Designing an antibody against the fluoride channel FluC

A methionine at the very end of the target chain offered a flexible, oily side chain for an antibody to enclose. The target was FluC, a bacterial fluoride-specific ion channel, and the binder an antibody Fv. Every structure and binding outcome described here was computed, not measured.

Target sequence: MWKDIIYVGIGGGIGSIFRFIVSRVIIRFVNQEWIFTGTLTVNITGCFLIGLLSGWMLSHQPENQLFRLLFIVGFCGGYTTFSTFAFENLRLLETNQRGLFTLYTSLGVALGLIAVWGGMKLTM

Starting design: VH: QVQLVQSGAEVKKPGSSVKVSCKASGGSPNINFDSWVRQAPGQGLEYLGWIFPLVDTTKYNEKFKGRVTITADKSTSTAYMELSSLRSEDTAVYYCARTEYDLYYGYYLGDYWGQGTMVTVSS VL: DVVMTQSPLSLPVTLGQPASISCRSSQSLVTPFSSNQLYWFQQRPGQSPRRLIYKASKRDSGVPDRFSGSGSGTDFTLKISRVEAEDVGVYYCMQNLKGRYTFGQGTKLEIK

Co-folded model of the target and the binder:
Amino acid sequence: MWKDIIYVGIGGGIGSIFRFIVSRVIIRFVNQEWIFTGTLTVNITGCFLIGLLSGWMLSHQPENQLFRLLFIVGFCGGYTTFSTFAFENLRLLETNQRGLFTLYTSLGVALGLIAVWGGMKLTM
Amino acid sequence: QVQLVQSGAEVKKPGSSVKVSCKASGGSPNINFDSWVRQAPGQGLEYLGWIFPLVDTTKYNEKFKGRVTITADKSTSTAYMELSSLRSEDTAVYYCARTEYDLYYGYYLGDYWGQGTMVTVSS
Amino acid sequence: DVVMTQSPLSLPVTLGQPASISCRSSQSLVTPFSSNQLYWFQQRPGQSPRRLIYKASKRDSGVPDRFSGSGSGTDFTLKISRVEAEDVGVYYCMQNLKGRYTFGQGTKLEIK
């Protein structure tokens, strides 16, 4: 039980660090109004990664709890963020950027679902 | 509670095929995969294959590769196993078993089993 | 494929006495992340199989405390501390190393 919590924590911490780094690298290449693409990138790549890891695990090590807790629950959980996604969308609405709000929300949801499904399909 | 109900007993001639259904009732929102296992009279259990319907992926025991086809109908929560080119040694009770997958809590094989379907192959 | 070998294949036991069933795999069932991929199933006469034990030693929900699993690597044991009449049936071990399931031959437990 408590070992499980530690593995989730370690994975989550590392995942959060990667989210921070990847987001900052992405936003160095975009204008101020497109800063949400940092979060979009980590969320989409995280969805793809969780798909890859889940599909691979189910096919090859279906009952490896440590792998699941460290990489799937922990890392992918920390690497993606719904709270930042929601916050950034609220800001787009507050600044009357309804076009970008629609684009960001639509792409976030649609590409996220496609990424999970595609990742699972590739490794299952 | 999920219950797995299989189709009725069948008598088949050698060279024909059989398709056994396995319908889940009692509804679960969990993602699942279904396994098929058979048991010849007086013998032990033998694995045939499984299907993960979410991404339409199947895996088969190499012993039966080419003769077994496993499919699923997600709209009716029903899995199917078809065994072709039947021989007398294929006479067995065929079971479906369901495993519910949860990303955070994991899974372990064989949460639910169907009642079994007797398939008799005789000339 | 991993071959699972059970012994004994027939186990007559006096009611109330302990019973022990062995299962040996042709390969280690421990993964790099330390998980034994072994199951025990019970099949009562005329019924479908039922999961008793997973991960070699963990009892499934609703399984009486008199059932216990032990072992690691290649050698595994199912023990029944006090056999009851309802325990009659065939017991199978099963491995799930790399997702290709194989069963032992089964052990038929009978009351003397």
């Amino acid at each position: 039980m408590w070992k499980d919590i530690i593995y989730v924590g370690i994975g989550g911490g590392i995942g959060s660090i990667f989210r921070f780094i990847v987001s900052r690298v992405i936003i160095r290449f975009v204008n101020q109004e497109w800063i949400f693409t940092g979060t979009l990138t980590v969320n989409i790549t995280g969805c793809f990664l969780i798909g890859l890891l889940s599909g691979w695990m189910l096919s090859h090590q279906p009952e490896n709890q440590l792998f699941r807790l460290l990489f799937i629950v922990g890392f992918c959980g920390g690497y993606t963020t719904f709270s930042t996604f929601a916050f950034e969308n609220l800001r787009l609405l507050e600044t009357n950027q309804r076009g970008l709000f629609t684009l960001y929300t639509s792409l976030g949801v649609a590409l996220g679902l496609i990424a999970v499904w595609g990742g699972m399909k590739l490794t299952m | 509670q999920v219950q797995l109900v299989q189709s009725g007993a069948e008598v088949k001639k050698p060279g024909s095929s059989v398709k056994v259904s396995c319908k889940a009732s009692g509804g679960s929102p969990n993602i699942n995969f279904d396994s098929w296992v058979r048991q010849a009279p007086g013998q032990g259990l033998e694995y045939l294959g499984w299907i993960f319907p979410l991404v339409d992926t199947t895996k088969y025991n190499e012993k039966f590769k080419g003769r077994v086809t496993i499919t699923a109908d997600k709209s009716t929560s029903t899995a199917y196993m078809e065994l072709s080119s039947l021989r007398s040694e294929d006479t067995a009770v065929y079971y479906c078993a369901r495993t519910e997958y949860d990303l955070y809590y994991g899974y372990y094989l064989g949460d639910y089993w169907g009642q079994g379907t007797m398939v008799t192959v005789s000339s | 494929d991993v071959v699972m070998t059970q012994s004994p294949l027939s186990l007559p036991v006096t009611l109330g006495q302990p019973a022990s069933i062995s299962c040996r795999s042709s390969q280690s069932l421990v993964t790099p992340f330390s998980s034994n991929q072994l199951y025990w199933f019970q099949q009562r006469p005329g019924q479908s199989p039922r999961r008793l034990i997973y991960k070699a030693s963990k009892r499934d929900s609703g399984v009486p405390d008199r059932f216990s699993g032990s072992g690691s690597g290649t050698d595994f044991t199912l023990k029944i501390s006090r056999v009851e009449a309802e325990d009659v049936g065939v017991y199978y071990c099963m491995q799930n190393l790399k997702g290709r399931y194989t069963f032992g031959q089964g052990t038929k437990l009978e009351i003397k």

Heavy- and light-chain residues carry the prefixes H: and L:, target residues carry none, and numbering is sequential along each chain. Initially, H:Trp50, H:Phe52, H:Val55 and H:Thr57 of CDR-H2 surrounded that methionine, Met124. CDR-H3 reached Leu58, Arg68, Ile72 and Val73, while CDR-L1 lay near Glu63 and Leu66.

1. The first mutant combined H:L103Y, H:Y105R and H:Y108F in CDR-H3, where H:Leu103 had rested on Ile72 and the tyrosines had grazed Arg68 and Glu63, respectively. Computed binding went up, making this the current lead. H:Tyr103 hydrogen-bonded to Ser54, H:Arg105 made backbone hydrogen bonds with Gln65 and Arg68, and H:Phe108 settled against Pro62 and Glu63. The added polar contacts probably helped, although no substitution was isolated.

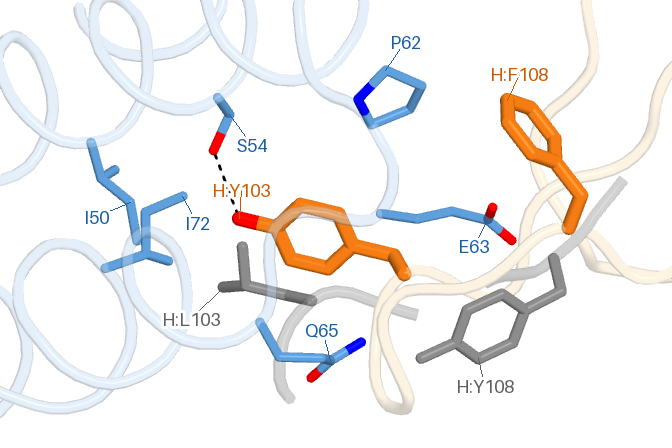
H:L103Y and H:Y108F near Ser54, Pro62, Glu63 and Ile72, with old side chains gray, new ones orange and target residues blue. Throughout, dashed lines are the polar contacts of just the one model drawn; a bond that most other predictions lack is treated as absent in the text.

2. L:K98E reversed the charge of a CDR-L3 lysine lying against His60. The ranking hardly moved, and the substitution was not kept. Glutamate also lay against His60, suggesting that this contact depended little on charge.

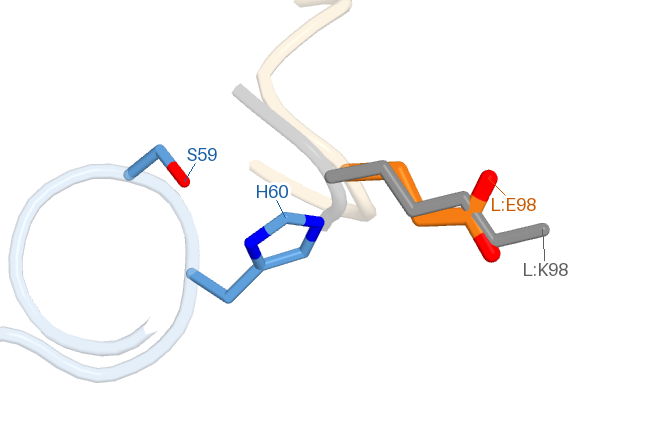
L:K98E beside Ser59 and His60.

3. H:Y103E and H:R105W replaced the residues bonded to Ser54, Gln65 and Arg68, while L:N96D altered a CDR-L3 asparagine that brushed His60. The mutant ranked far worse. No reliable pose emerged, so contacts could not explain the result, though a charged glutamate may have been costly against the helix.

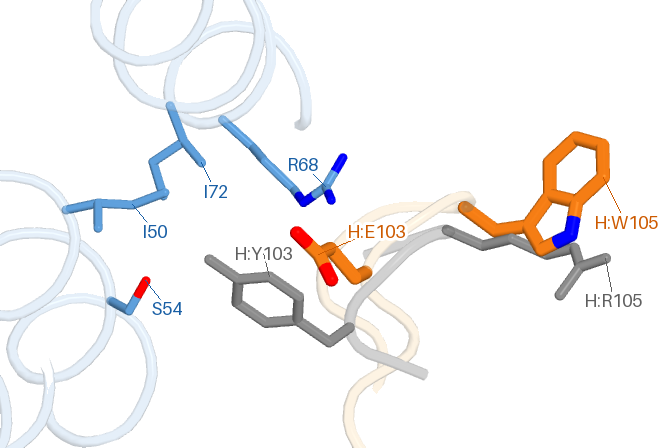
H:Y103E and H:R105W with Ser54, Arg68 and Ile72.

4. H:Y101R exchanged a CDR-H3 tyrosine that covered Met57, Leu58 and Pro62, and L:K55Y a CDR-L2 lysine bonded to the Glu63 backbone. Computed binding went down. H:Arg101 found no stable partner, L:Tyr55 touched Glu63 without the hydrogen bond, and H:Arg105 lost its bond to Arg68. Arginine probably suited the nonpolar patch poorly.

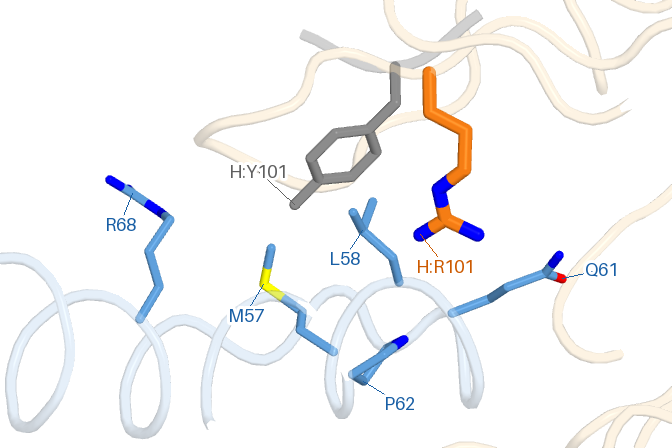
H:Y101R near Met57, Leu58 and Pro62.

5. H:F33K put lysine in place of a CDR-H1 ring touching Leu58 and Met124, and H:R105V changed the residue bonded to Gln65 and Arg68. A steep fall in computed binding followed. The antibody could not be placed with confidence, leaving burial of the lysine's charge as only a possible cause.

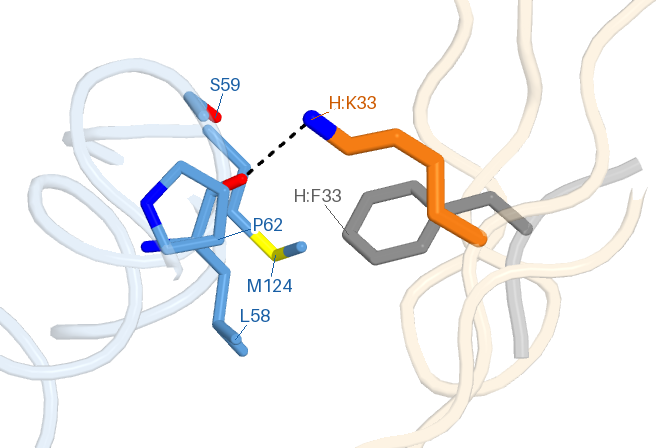
H:F33K with Leu58 and Met124.

6. H:Y103T and H:Y104D replaced neighbouring tyrosines, the first bonded to Ser54 and the second linked to Arg68 by a backbone hydrogen bond. This pair ranked far below the current lead. There was no dependable pose to inspect, but the large rings may have helped shape CDR-H3.

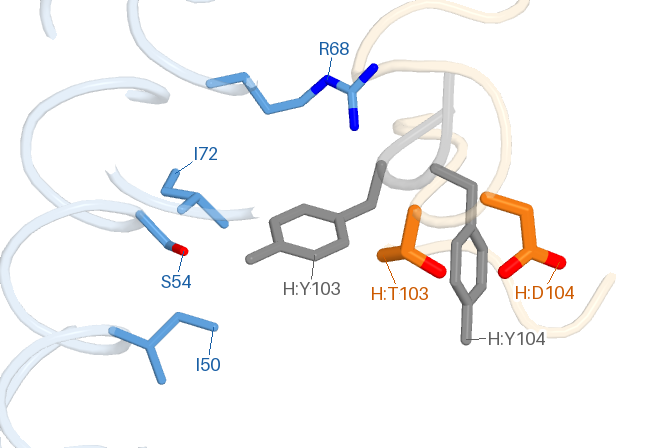
H:Y103T and H:Y104D near Ser54 and Arg68.

7. H:L54I altered a CDR-H2 leucine resting on Met120, and L:P32H a CDR-L1 proline with a backbone hydrogen bond to Asn64. Computed binding stayed about level, and neither was retained. H:Ile54 only skimmed Trp117 and Met120, and L:His32 grazed Gln61, suggesting that the original contacts contributed little.

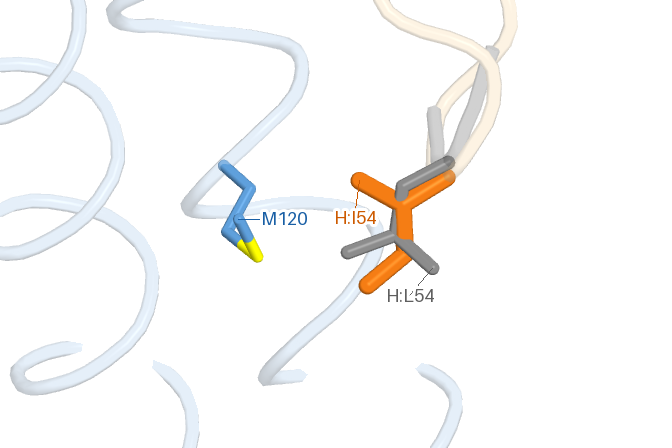
H:L54I beside Met120.

8. H:F108Y restored the starting tyrosine where phenylalanine lay against Pro62 and Glu63. The mutant ranked about the same, so phenylalanine stayed. Both the packing and a backbone hydrogen bond with Glu63 persisted. The hydroxyl seemed immaterial, pointing to the other substitutions as the source of the first mutant's gain.

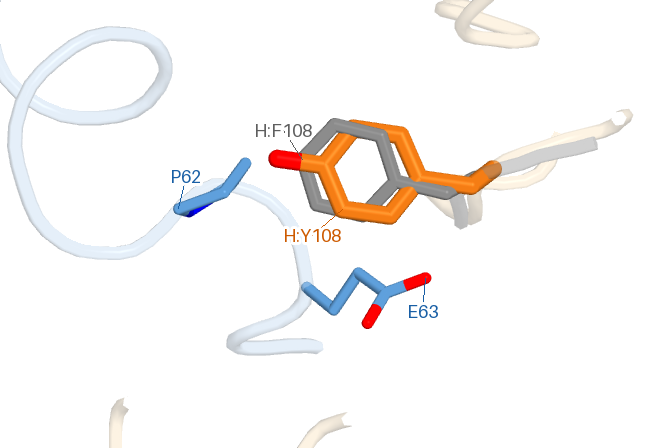
H:F108Y with Pro62 and Glu63.

9. H:T57V changed a threonine touching Met124, while H:Y101L replaced the tyrosine that spanned Met57, Leu58 and Pro62 and bonded to the Pro62 backbone. The result ranked worse. H:Val57 still touched Met124, but H:Leu101 reached only Leu58. Together with mutant 4, this suggested that tyrosine's reach and hydroxyl mattered, although it was never changed alone.

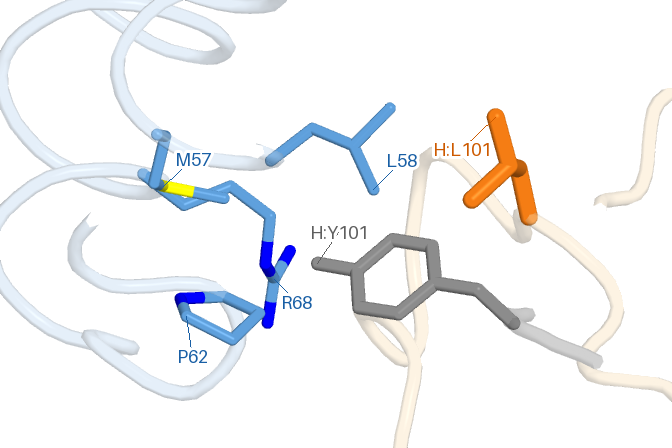
H:Y101L near Met57, Leu58 and Pro62.

10. L:F33Y added a hydroxyl to a CDR-L1 ring lying against Leu66 and Phe71. Computed binding rose, and this mutant became the current lead. L:Tyr33 retained only the Leu66 contact and formed no hydrogen bond with the target, so the contacts did not explain the gain.

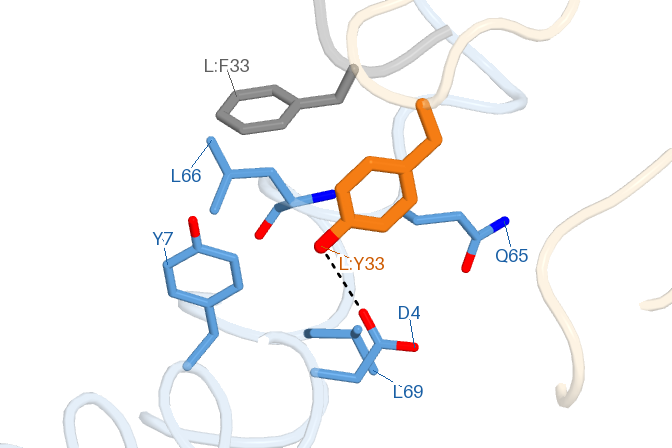
L:F33Y near Gln65, Leu66 and Leu69, with the old binder laid onto the new pose.

11. H:Y104D, L:Y33R and L:L97Q changed residues that had, respectively, bonded to Arg68, rested on Leu66 and brushed His60. Computed binding dropped sharply. Only glancing contacts remained at these positions. Aspartate formed no salt bridge with Arg68, a reminder that opposite charges need suitable geometry to pair.

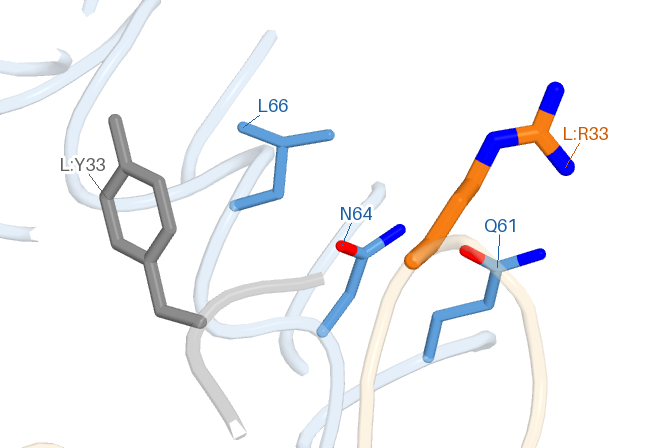
L:Y33R near Gln61, Asn64 and Leu66, with the old binder superimposed on the new pose.

12. H:V55I enlarged a valine nestled among Trp117, Met120, Lys121 and Met124. It came with H:Y104D at the Arg68 contact and L:P32E at a proline that now lacked a steady partner. The combination ranked far worse. H:Ile55 preserved the valine's contacts and L:Glu32 remained unengaged, but H:Asp104 lost the Arg68 bond and the pose moved. The recurring aspartate was the likeliest cause.

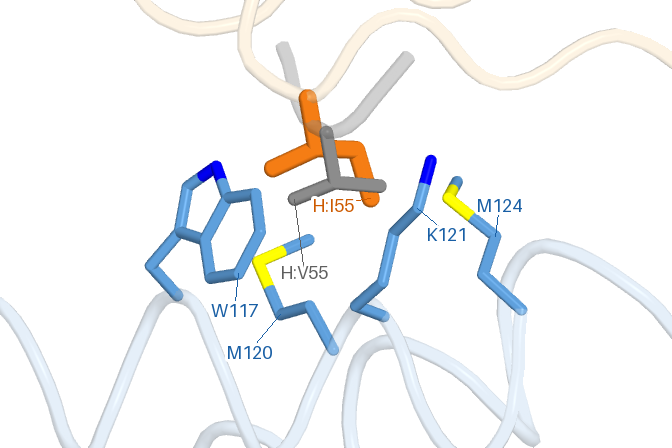
H:V55I among Trp117, Met120, Lys121 and Met124.

13. H:F108H replaced the ring on Pro62 and Glu63, and L:K98E a lysine now just grazing Ser59 and His60. Computed binding declined. The antibody shifted, and H:His108 held no lasting contact, although L:Glu98 gained a backbone hydrogen bond with Glu63. Because L:K98E alone had been neutral earlier, the smaller, more polar histidine was probably responsible.

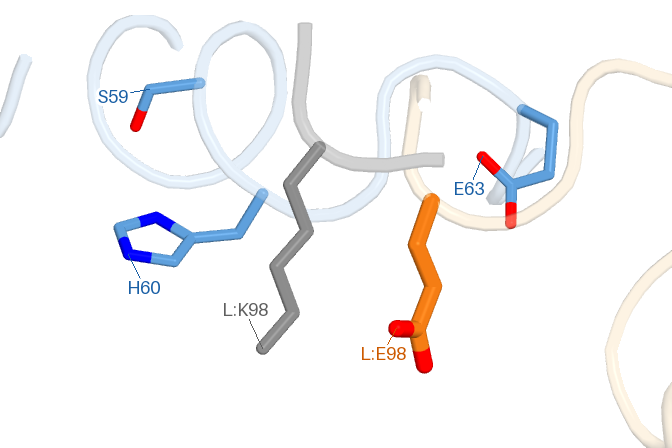
L:K98E with Ser59, His60 and Glu63.

14. H:F33Y modified the ring on Leu58, and H:G106D a CDR-H3 glycine with a backbone hydrogen bond to Gln65. This mutant ranked worse. H:Tyr33 gained a bond to the Leu58 backbone and touched Met124, whereas H:Asp106 met Gln65 without the glycine's bond. Losing glycine's conformational freedom may have outweighed the added contacts.

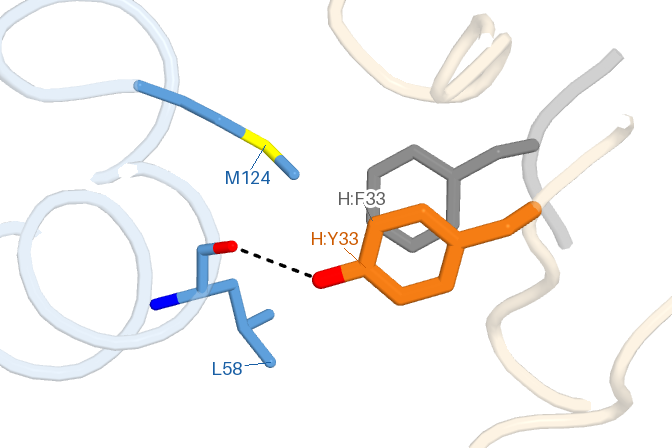
H:F33Y beside Leu58 and Met124.

15. H:L54V shortened the leucine that touched Met120 and made a backbone hydrogen bond with Trp117, while H:Y107R replaced a CDR-H3 tyrosine resting on Glu63. Computed binding went up, and both were carried forward. H:Val54 kept only the Trp117 bond, and H:Arg107 scarcely reached Glu63. The contacts offered no explanation, though longer-range attraction to the glutamate was possible.

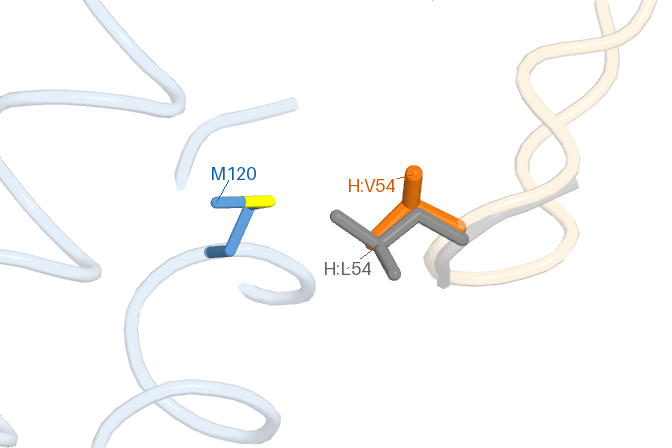
H:L54V beside Met120.

Mutant 15 was the best design overall, carrying H:L54V, H:L103Y, H:Y105R, H:Y107R, H:Y108F and L:F33Y. It ranked far better than the start, and its interface was predicted with moderate confidence.

Final design: VH: QVQLVQSGAEVKKPGSSVKVSCKASGGSPNINFDSWVRQAPGQGLEYLGWIFPVVDTTKYNEKFKGRVTITADKSTSTAYMELSSLRSEDTAVYYCARTEYDYYRGRFLGDYWGQGTMVTVSS VL: DVVMTQSPLSLPVTLGQPASISCRSSQSLVTPYSSNQLYWFQQRPGQSPRRLIYKASKRDSGVPDRFSGSGSGTDFTLKISRVEAEDVGVYYCMQNLKGRYTFGQGTKLEIK

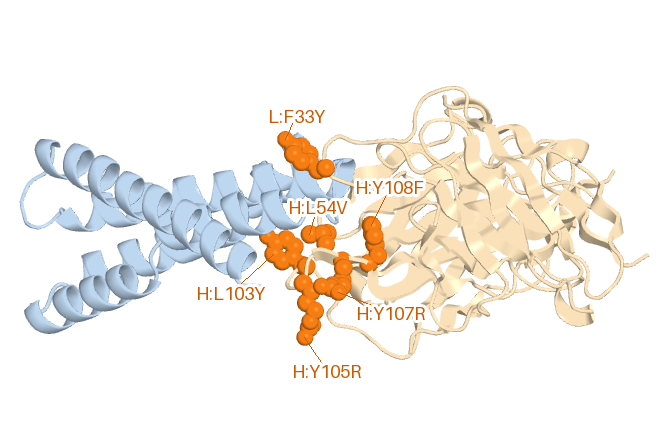
The final complex, with the target pale blue, the binder pale orange and side chains that differ from the start as orange spheres.

Overall, the predictions favored a largely nonpolar cover for Leu58, Met120 and Met124, supplied by H:Phe33, H:Trp50, H:Phe52, H:Val55 and H:Thr57. In CDR-H3 they favored tyrosines that both packed and hydrogen-bonded, H:Tyr101 at Pro62 and H:Tyr103 at Ser54, with either phenylalanine or tyrosine at H:108. H:Tyr104, H:Arg105 and H:Gly106 provided backbone hydrogen bonds along Gln65 and Arg68. In the light chain, tyrosine was preferred at L:33, and L:Lys55 formed a salt bridge with Glu63.

The predictions disfavored acidic residues at H:103, H:104 and H:106, positive charges at H:33 and H:101, tryptophan or valine at H:105, and smaller replacements for the rings at H:101, H:103 and H:108. These warnings came from combined substitutions, so each remained an inference.